A helical minibinder against the acyl carrier protein of Coprococcus catus

The surface that the binder covers on this acyl carrier protein is a patch of methionine, phenylalanine and leucine side chains, set in helices and loops and bordered by acidic and polar groups. The binder, a 94-residue miniprotein, meets it mainly with its second and third helices. Every structure and every change in binding described here is computed, not measured.

Target sequence: MTRDQVKDIVFRTFTDVIADDEIEITEDSGIMDDLDMDSIEMQEVFSDLEEEFEVEILDSMLKRMITIGDVIDVMTELQGKAD

Starting binder sequence: SPEEEKREEIIEYLESIIDELRGEPDEEILRYGFLRSYHLLKLLDKYPNEEKKEELMDRYEELDEVQDEVKKNKDLNFDEVIELLEEIIDILEN

Backbone model:
Amino acid sequence: MTRDQVKDIVFRTFTDVIADDEIEITEDSGIMDDLDMDSIEMQEVFSDLEEEFEVEILDSMLKRMITIGDVIDVMTELQGKAD
Amino acid sequence: SPEEEKREEIIEYLESIIDELRGEPDEEILRYGFLRSYHLLKLLDKYPNEEKKEELMDRYEELDEVQDEVKKNKDLNFDEVIELLEEIIDILEN
């Protein structure tokens, strides 16, 4: 998958879970600071990402995820290794 | 045994978290702490003893609520989080 294809899936996943049109989602959006997700919503996002990409997100990968752009980068890397 | 192996894996992970939180945690540790609770959830969900898993998940839910409060307030005092992590270890050991 290309980064643009990964980006489309990641944005859809966050948008579907947050379900709030007033929250702006960009690659610079901080997962913790800007999206106002609680732990249940966060768990849904990551569970959905693992299912969609058919990968496991490891603890060390979660440490790298500060912004949505970071999530896209990590998931793109995981897709490249799965190949 | 499979339970003993899983118990040791989880305890080692929890002890590493406690050590990190007792160091000098910063906002990066706060953000990572919130996200890594997903990893802990996955570890506990695979615990092979159903009675103990139920007890562990009850404590995890309380931990999850406390971590949401810590994240919301950007509180770098992790004493309550550490206490709950230690309670989970106690369940695993007993």

Each candidate makes one or more swaps in the incumbent, the best binder so far, and is judged against it.

The first candidate is Y13N/F34Y. Y13, in the binder's first helix, hydrogen-bonds to target D59, while F34, in the second, rests against target D38, S39 and M42. The predicted outcome for engagement of the target is a loss. The complex cannot be placed with confidence, so the cause is uncertain, though the shorter asparagine might fall short of D59.

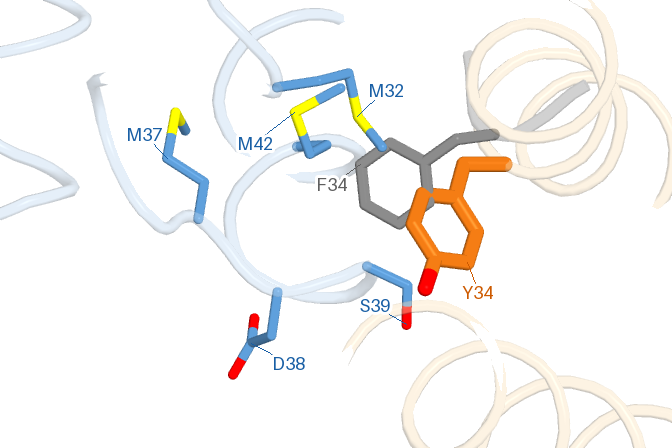
F34Y beside target M32, M37, D38, S39 and M42, with the old side chain gray, the new one orange and target residues blue. Each close-up shows one of several predicted models, with close polar atoms joined by dashes; the text counts only contacts that most of the models share.

R31D/H39T alters the second helix, where R31 lies against target M32 and I66 and H39 against target D59. The variant shows reduced binding in the prediction, and no reliable pose emerges. An added carboxylate may be unwelcome near so acidic a protein, but the two swaps cannot be separated.

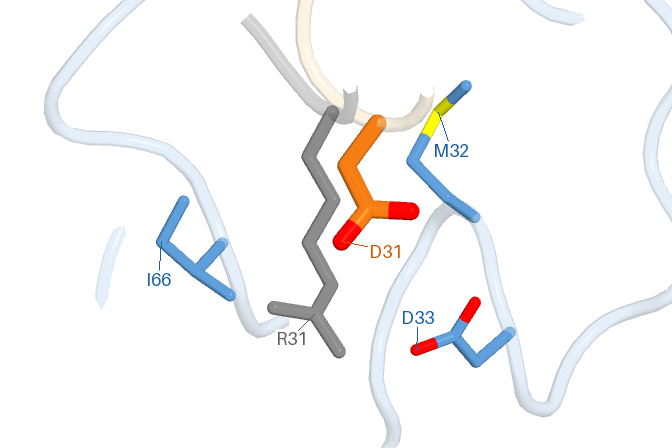
R31D with target M32, D33 and I66.

In L41I/D68S, the old leucine touches target Q43, and the old aspartate, in the third helix, hydrogen-bonds to target S39, including its backbone. Relative to the incumbent, this variant is expected to reduce binding. Its placement is uncertain; one possibility is that serine cannot reproduce the aspartate's hold on S39.

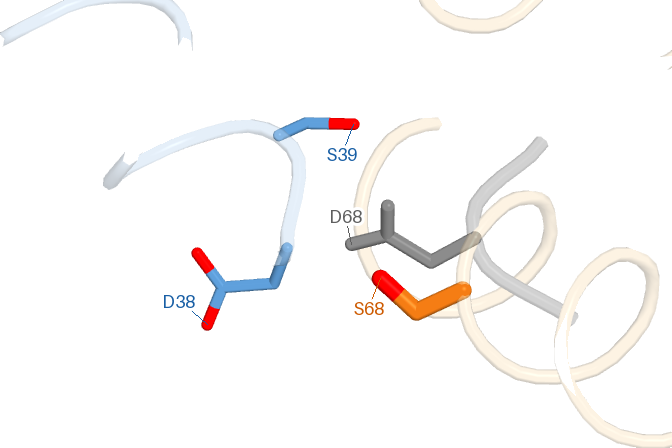
D68S with target D38 and S39.

Y32Q/L35W replaces a tyrosine that hydrogen-bonds to target D59 and leans on L62 and K63, and a leucine nestled among target M42, F46 and M65. The computed call is that binding is down. With no trustworthy pose, it is only conjecture that tryptophan overfills the hydrophobic patch or that glutamine covers less than the ring does.

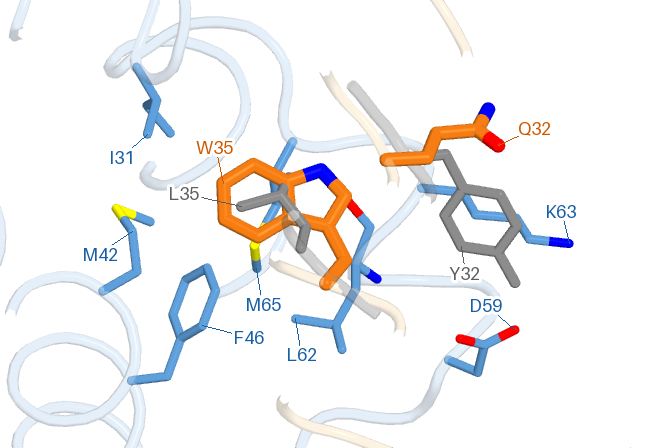
L35W and Y32Q amid target M42, F46, D59, L62, K63 and M65.

D64N changes a third-helix aspartate that hydrogen-bonds to target S39 and Q43. With this swap, predicted affinity rises sharply, and the candidate becomes the incumbent. N64 now simply lies against S39, and binder F34 loses touch with that serine, so the contacts do not explain the gain. A plausible reason is that the amide keeps the aspartate's shape while removing a negative charge facing an acidic target.

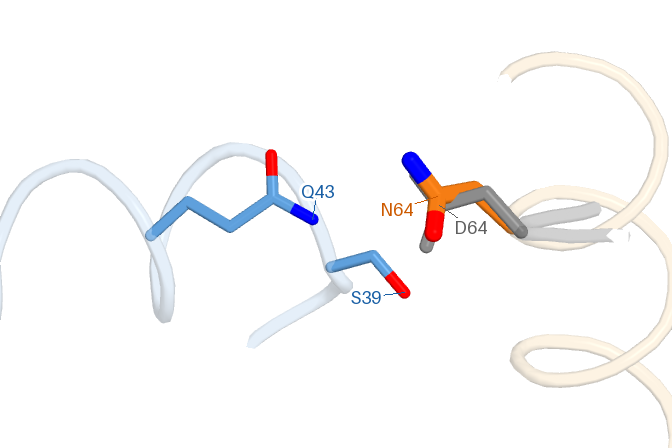
D64N with target S39 and Q43.

H39T/N64S shortens the histidine resting on target D59 and the asparagine resting on target S39. The prediction marks it as strongly affinity-reducing. T39 gains a hydrogen bond to D59, but S64 only grazes S39 and Q43, and binder L35 parts from target M42. Looser packing may outweigh the new bond, although neither swap is tested alone.

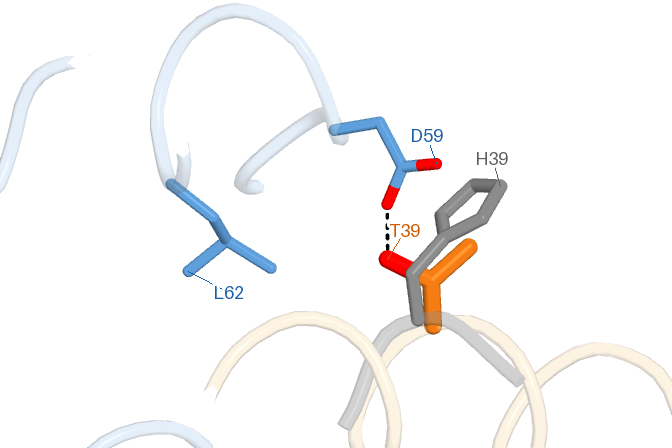
H39T with target D59 and L62.

Y38F removes a hydroxyl from the binder's second helix. The tyrosine spans target M42, Q43, F46, S47 and E50, hydrogen-bonding to E50 and the S47 backbone. The modelled result for engagement is a loss. Phenylalanine keeps the ring contacts and adds target L62, but both hydrogen bonds go, as does the salt bridge from binder K42 to target E56. Those polar losses may account for the decline.

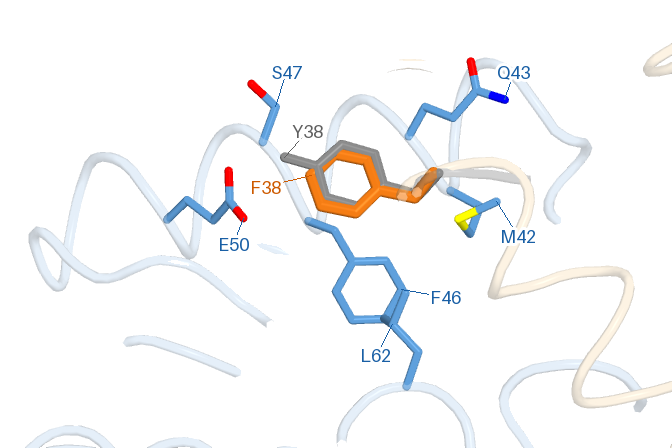
Y38F among target M42, Q43, F46, S47, E50 and L62.

Y38T/D68Y exchanges that same tyrosine along with the aspartate that grips target S39 and abuts D38. The variant shows weaker predicted binding. T38 still meets target M42, Q43 and F46 but no longer reaches S47 or E50. Y68 hydrogen-bonds to target D36 instead of S39, and binder Y32 lets go of target D59. The new contacts apparently fail to repay those surrendered.

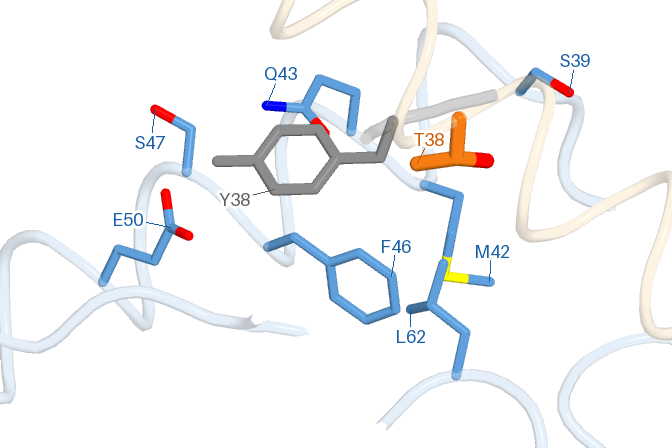
Y38T among target M42, Q43, F46, S47 and E50.

Y13H/Y38F replaces the tyrosines that hydrogen-bond to target D59 on one side and to E50 and the S47 backbone on the other. Its computed effect is to reduce binding greatly, and no dependable pose is found. The drop exceeds that for Y38F alone, suggesting that histidine is a poor substitute for Y13, at least in this pairing.

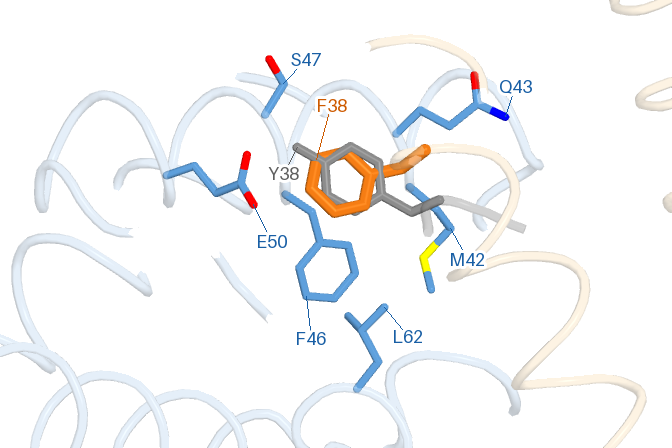
Y38F with target M42, Q43, F46, S47, E50 and L62.

R36D/N64Y involves a second-helix arginine that just brushes target D59 and L62, and the asparagine against target S39. Here the predicted call is that binding is far down. The geometry is unresolved, but an aspartate could repel D59, and a tyrosine could be too bulky beside S39.

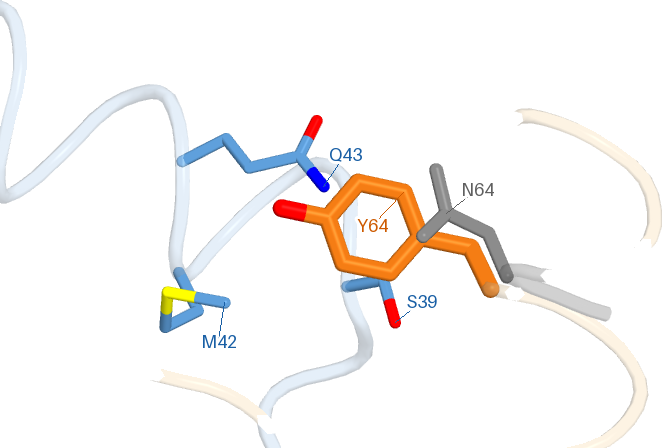
N64Y, laid onto the incumbent's pose, with target S39, M42 and Q43.

R31N/G33A returns to the second helix. In the incumbent, R31 lies on target M32 and I66 and hydrogen-bonds to the backbone of K63 and M65, while G33 has no lasting contact. With these swaps, modelled affinity rises, and both are carried forward with D64N. N31 keeps the packing and bonds to the backbone of target M32 and M65. Binder E28, Y32 and F34 gain contacts with target I66, L62 and M32 respectively, although salt bridges to target E56 and D33 disappear. The compact amide may seat the helix more snugly, and alanine, still out of contact, may stabilize it; the credit cannot be divided.

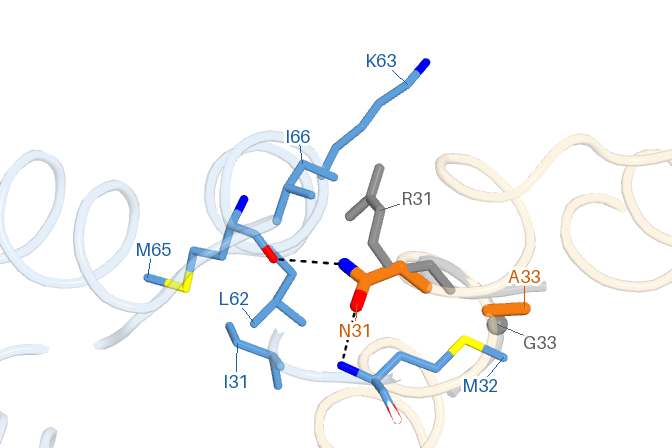
R31N and G33A near target M32, K63, M65 and I66.

L35G/L41Q removes the leucine that now contacts target M42, F46, L62 and M65, and the one beside target Q43. The pair is predicted to be strongly affinity-reducing. G35 scarcely meets F46 and L62, and Q41 scarcely meets Q43. Glycine probably leaves a hollow over the hydrophobic patch and may weaken the helix, though glutamine could share the blame.

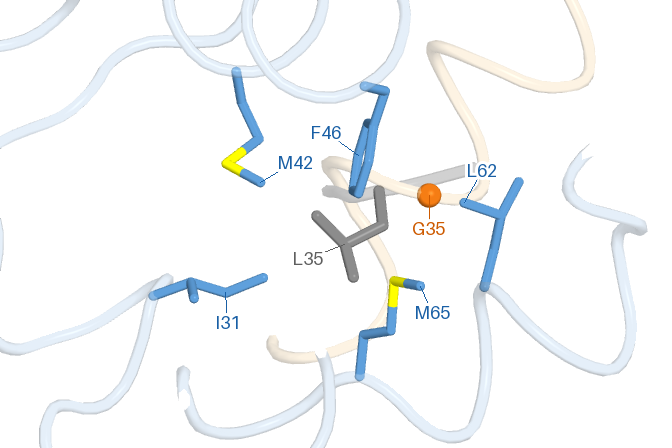
L35G with target I31, M42, F46, L62 and M65.

Y38F is next made in the new incumbent, where the tyrosine covers the same stretch but hydrogen-bonds only to target E50. The predicted outcome for engagement is essentially no change, and the tyrosine stays. Phenylalanine again adds target L62, and binder S37 bonds to target Q43. The swap may cost less here because the S47 backbone bond and the E56 salt bridge are already absent.

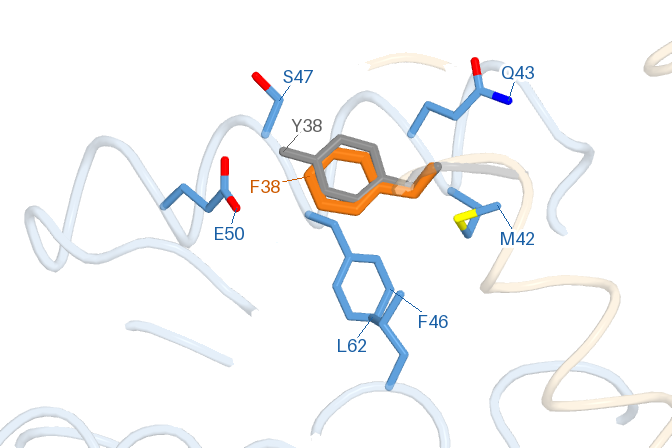
Y38F beside target M42, Q43, F46, S47, E50 and L62.

E61K reverses the charge of a third-helix residue with no persistent target contact. The variant shows about the same computed binding and is not adopted. Lysine finds no partner either, which suggests that added positive charge does little away from the interface.

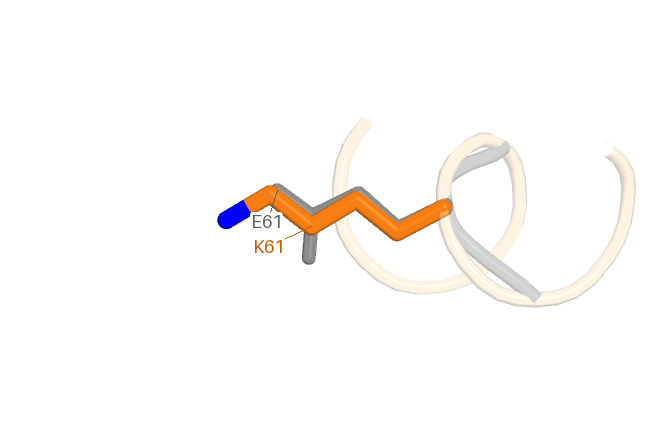
E61K, with no target residue close enough to be drawn.

N31G/D68N changes the asparagine bonded to the backbone of target M32 and M65, and the aspartate that holds target S39 while sitting near the like charge of D38. Compared with the incumbent, it is expected to reduce binding severely, and no credible pose results. Glycine necessarily forfeits the amide's bonds, so any benefit from neutralizing position 68 could be hidden.

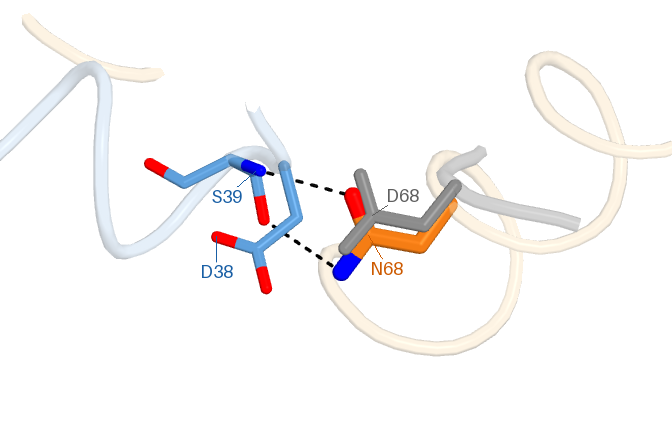
D68N with target D38 and S39.

R36K/H39F alters two binder residues around target D59: the arginine now forms a salt bridge with it, and the histidine rests against it. The modelled call is that binding is steeply down. K36 keeps the bridge and adds target L62, and F39 still touches D59. However, binder Y32 loses its hydrogen bond to D59, and binder E28 and N31 leave target I66. A nonpolar ring may suit the carboxylate poorly, but the lysine's part is unknown.

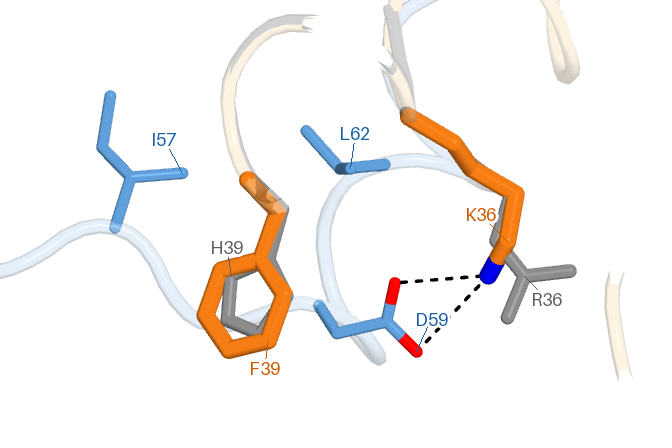
H39F and R36K with target I57, D59 and L62.

K71Q replaces a third-helix lysine that lies along target M32 and hydrogen-bonds to the backbone of M32 and M37. With this swap, predicted affinity falls steeply. Glutamine keeps the M32 packing but not the backbone bonds, and the bonds from binder N64 to target Q43 and binder Q67 to target S39 also vanish. Lysine's reach and charged tip probably anchor this helix to the target's loop.

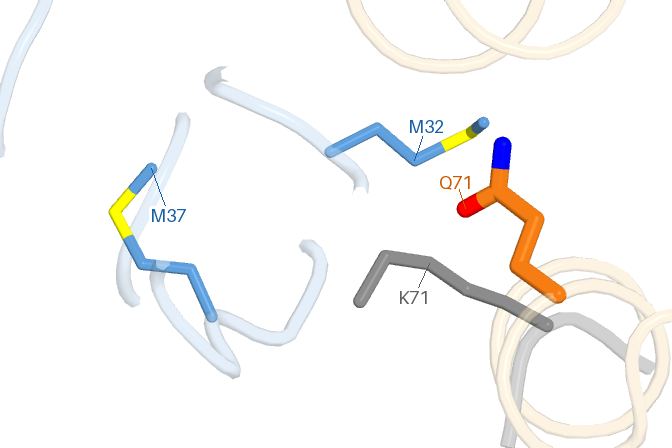
K71Q with target M32 and M37.

D68S/K71V shortens both the aspartate on target D38 and S39 and that loop-binding lysine. The computation rates it strongly affinity-reducing. S68 bonds to S39 but no longer to its backbone, and V71 merely touches M32. Binder K74 regains a salt bridge to target D33, apparently too little to replace the backbone bonds.

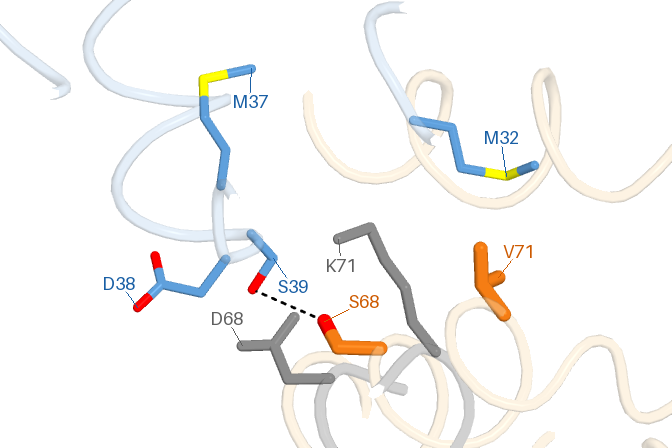
D68S and K71V with target M32, M37, D38 and S39.

The best design overall carries R31N/G33A/D64N. It is predicted to bind far better than the starting binder, with a confidently modelled interface.

Final binder sequence: SPEEEKREEIIEYLESIIDELRGEPDEEILNYAFLRSYHLLKLLDKYPNEEKKEELMDRYEELNEVQDEVKKNKDLNFDEVIELLEEIIDILEN

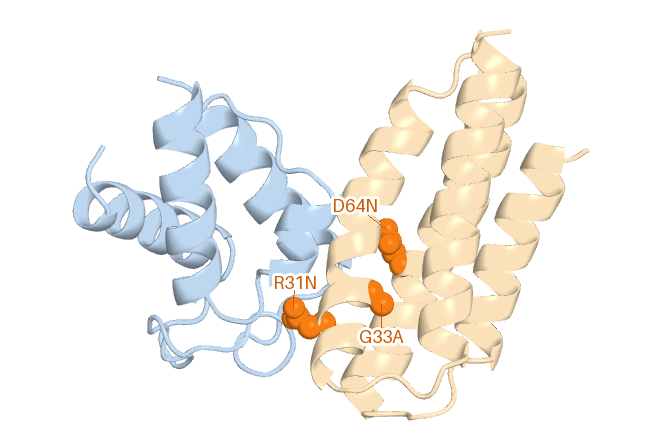
The final complex, with the target pale blue, the binder pale orange and the side chains that differ from the start as orange spheres.

The predictions favor a binder that covers the target's hydrophobic patch and fastens its edges with hydrogen bonds. On the second helix, that means leucine at 35 over target M42, F46, L62 and M65, flanked by aromatic rings at 34 and 38; the hydroxyl at 38 is dispensable in one setting but not another. Binder Y13, Y32, R36 and H39 surround target D59 with polar or positive groups, and asparagine at 31, paired with alanine at 33, suits the target's loop backbone.

On the third helix, the clearest preferences are a neutral amide at 64, facing target S39 and Q43, and lysine at 71, reaching the backbone of target M32 and M37. Aspartate remains at 68 despite nearby target D38, though its replacements are only tested in pairs. The predictions argue against new acidic groups facing the target, glycine at contact positions, and shorter side chains that give up bonds to the target's backbone.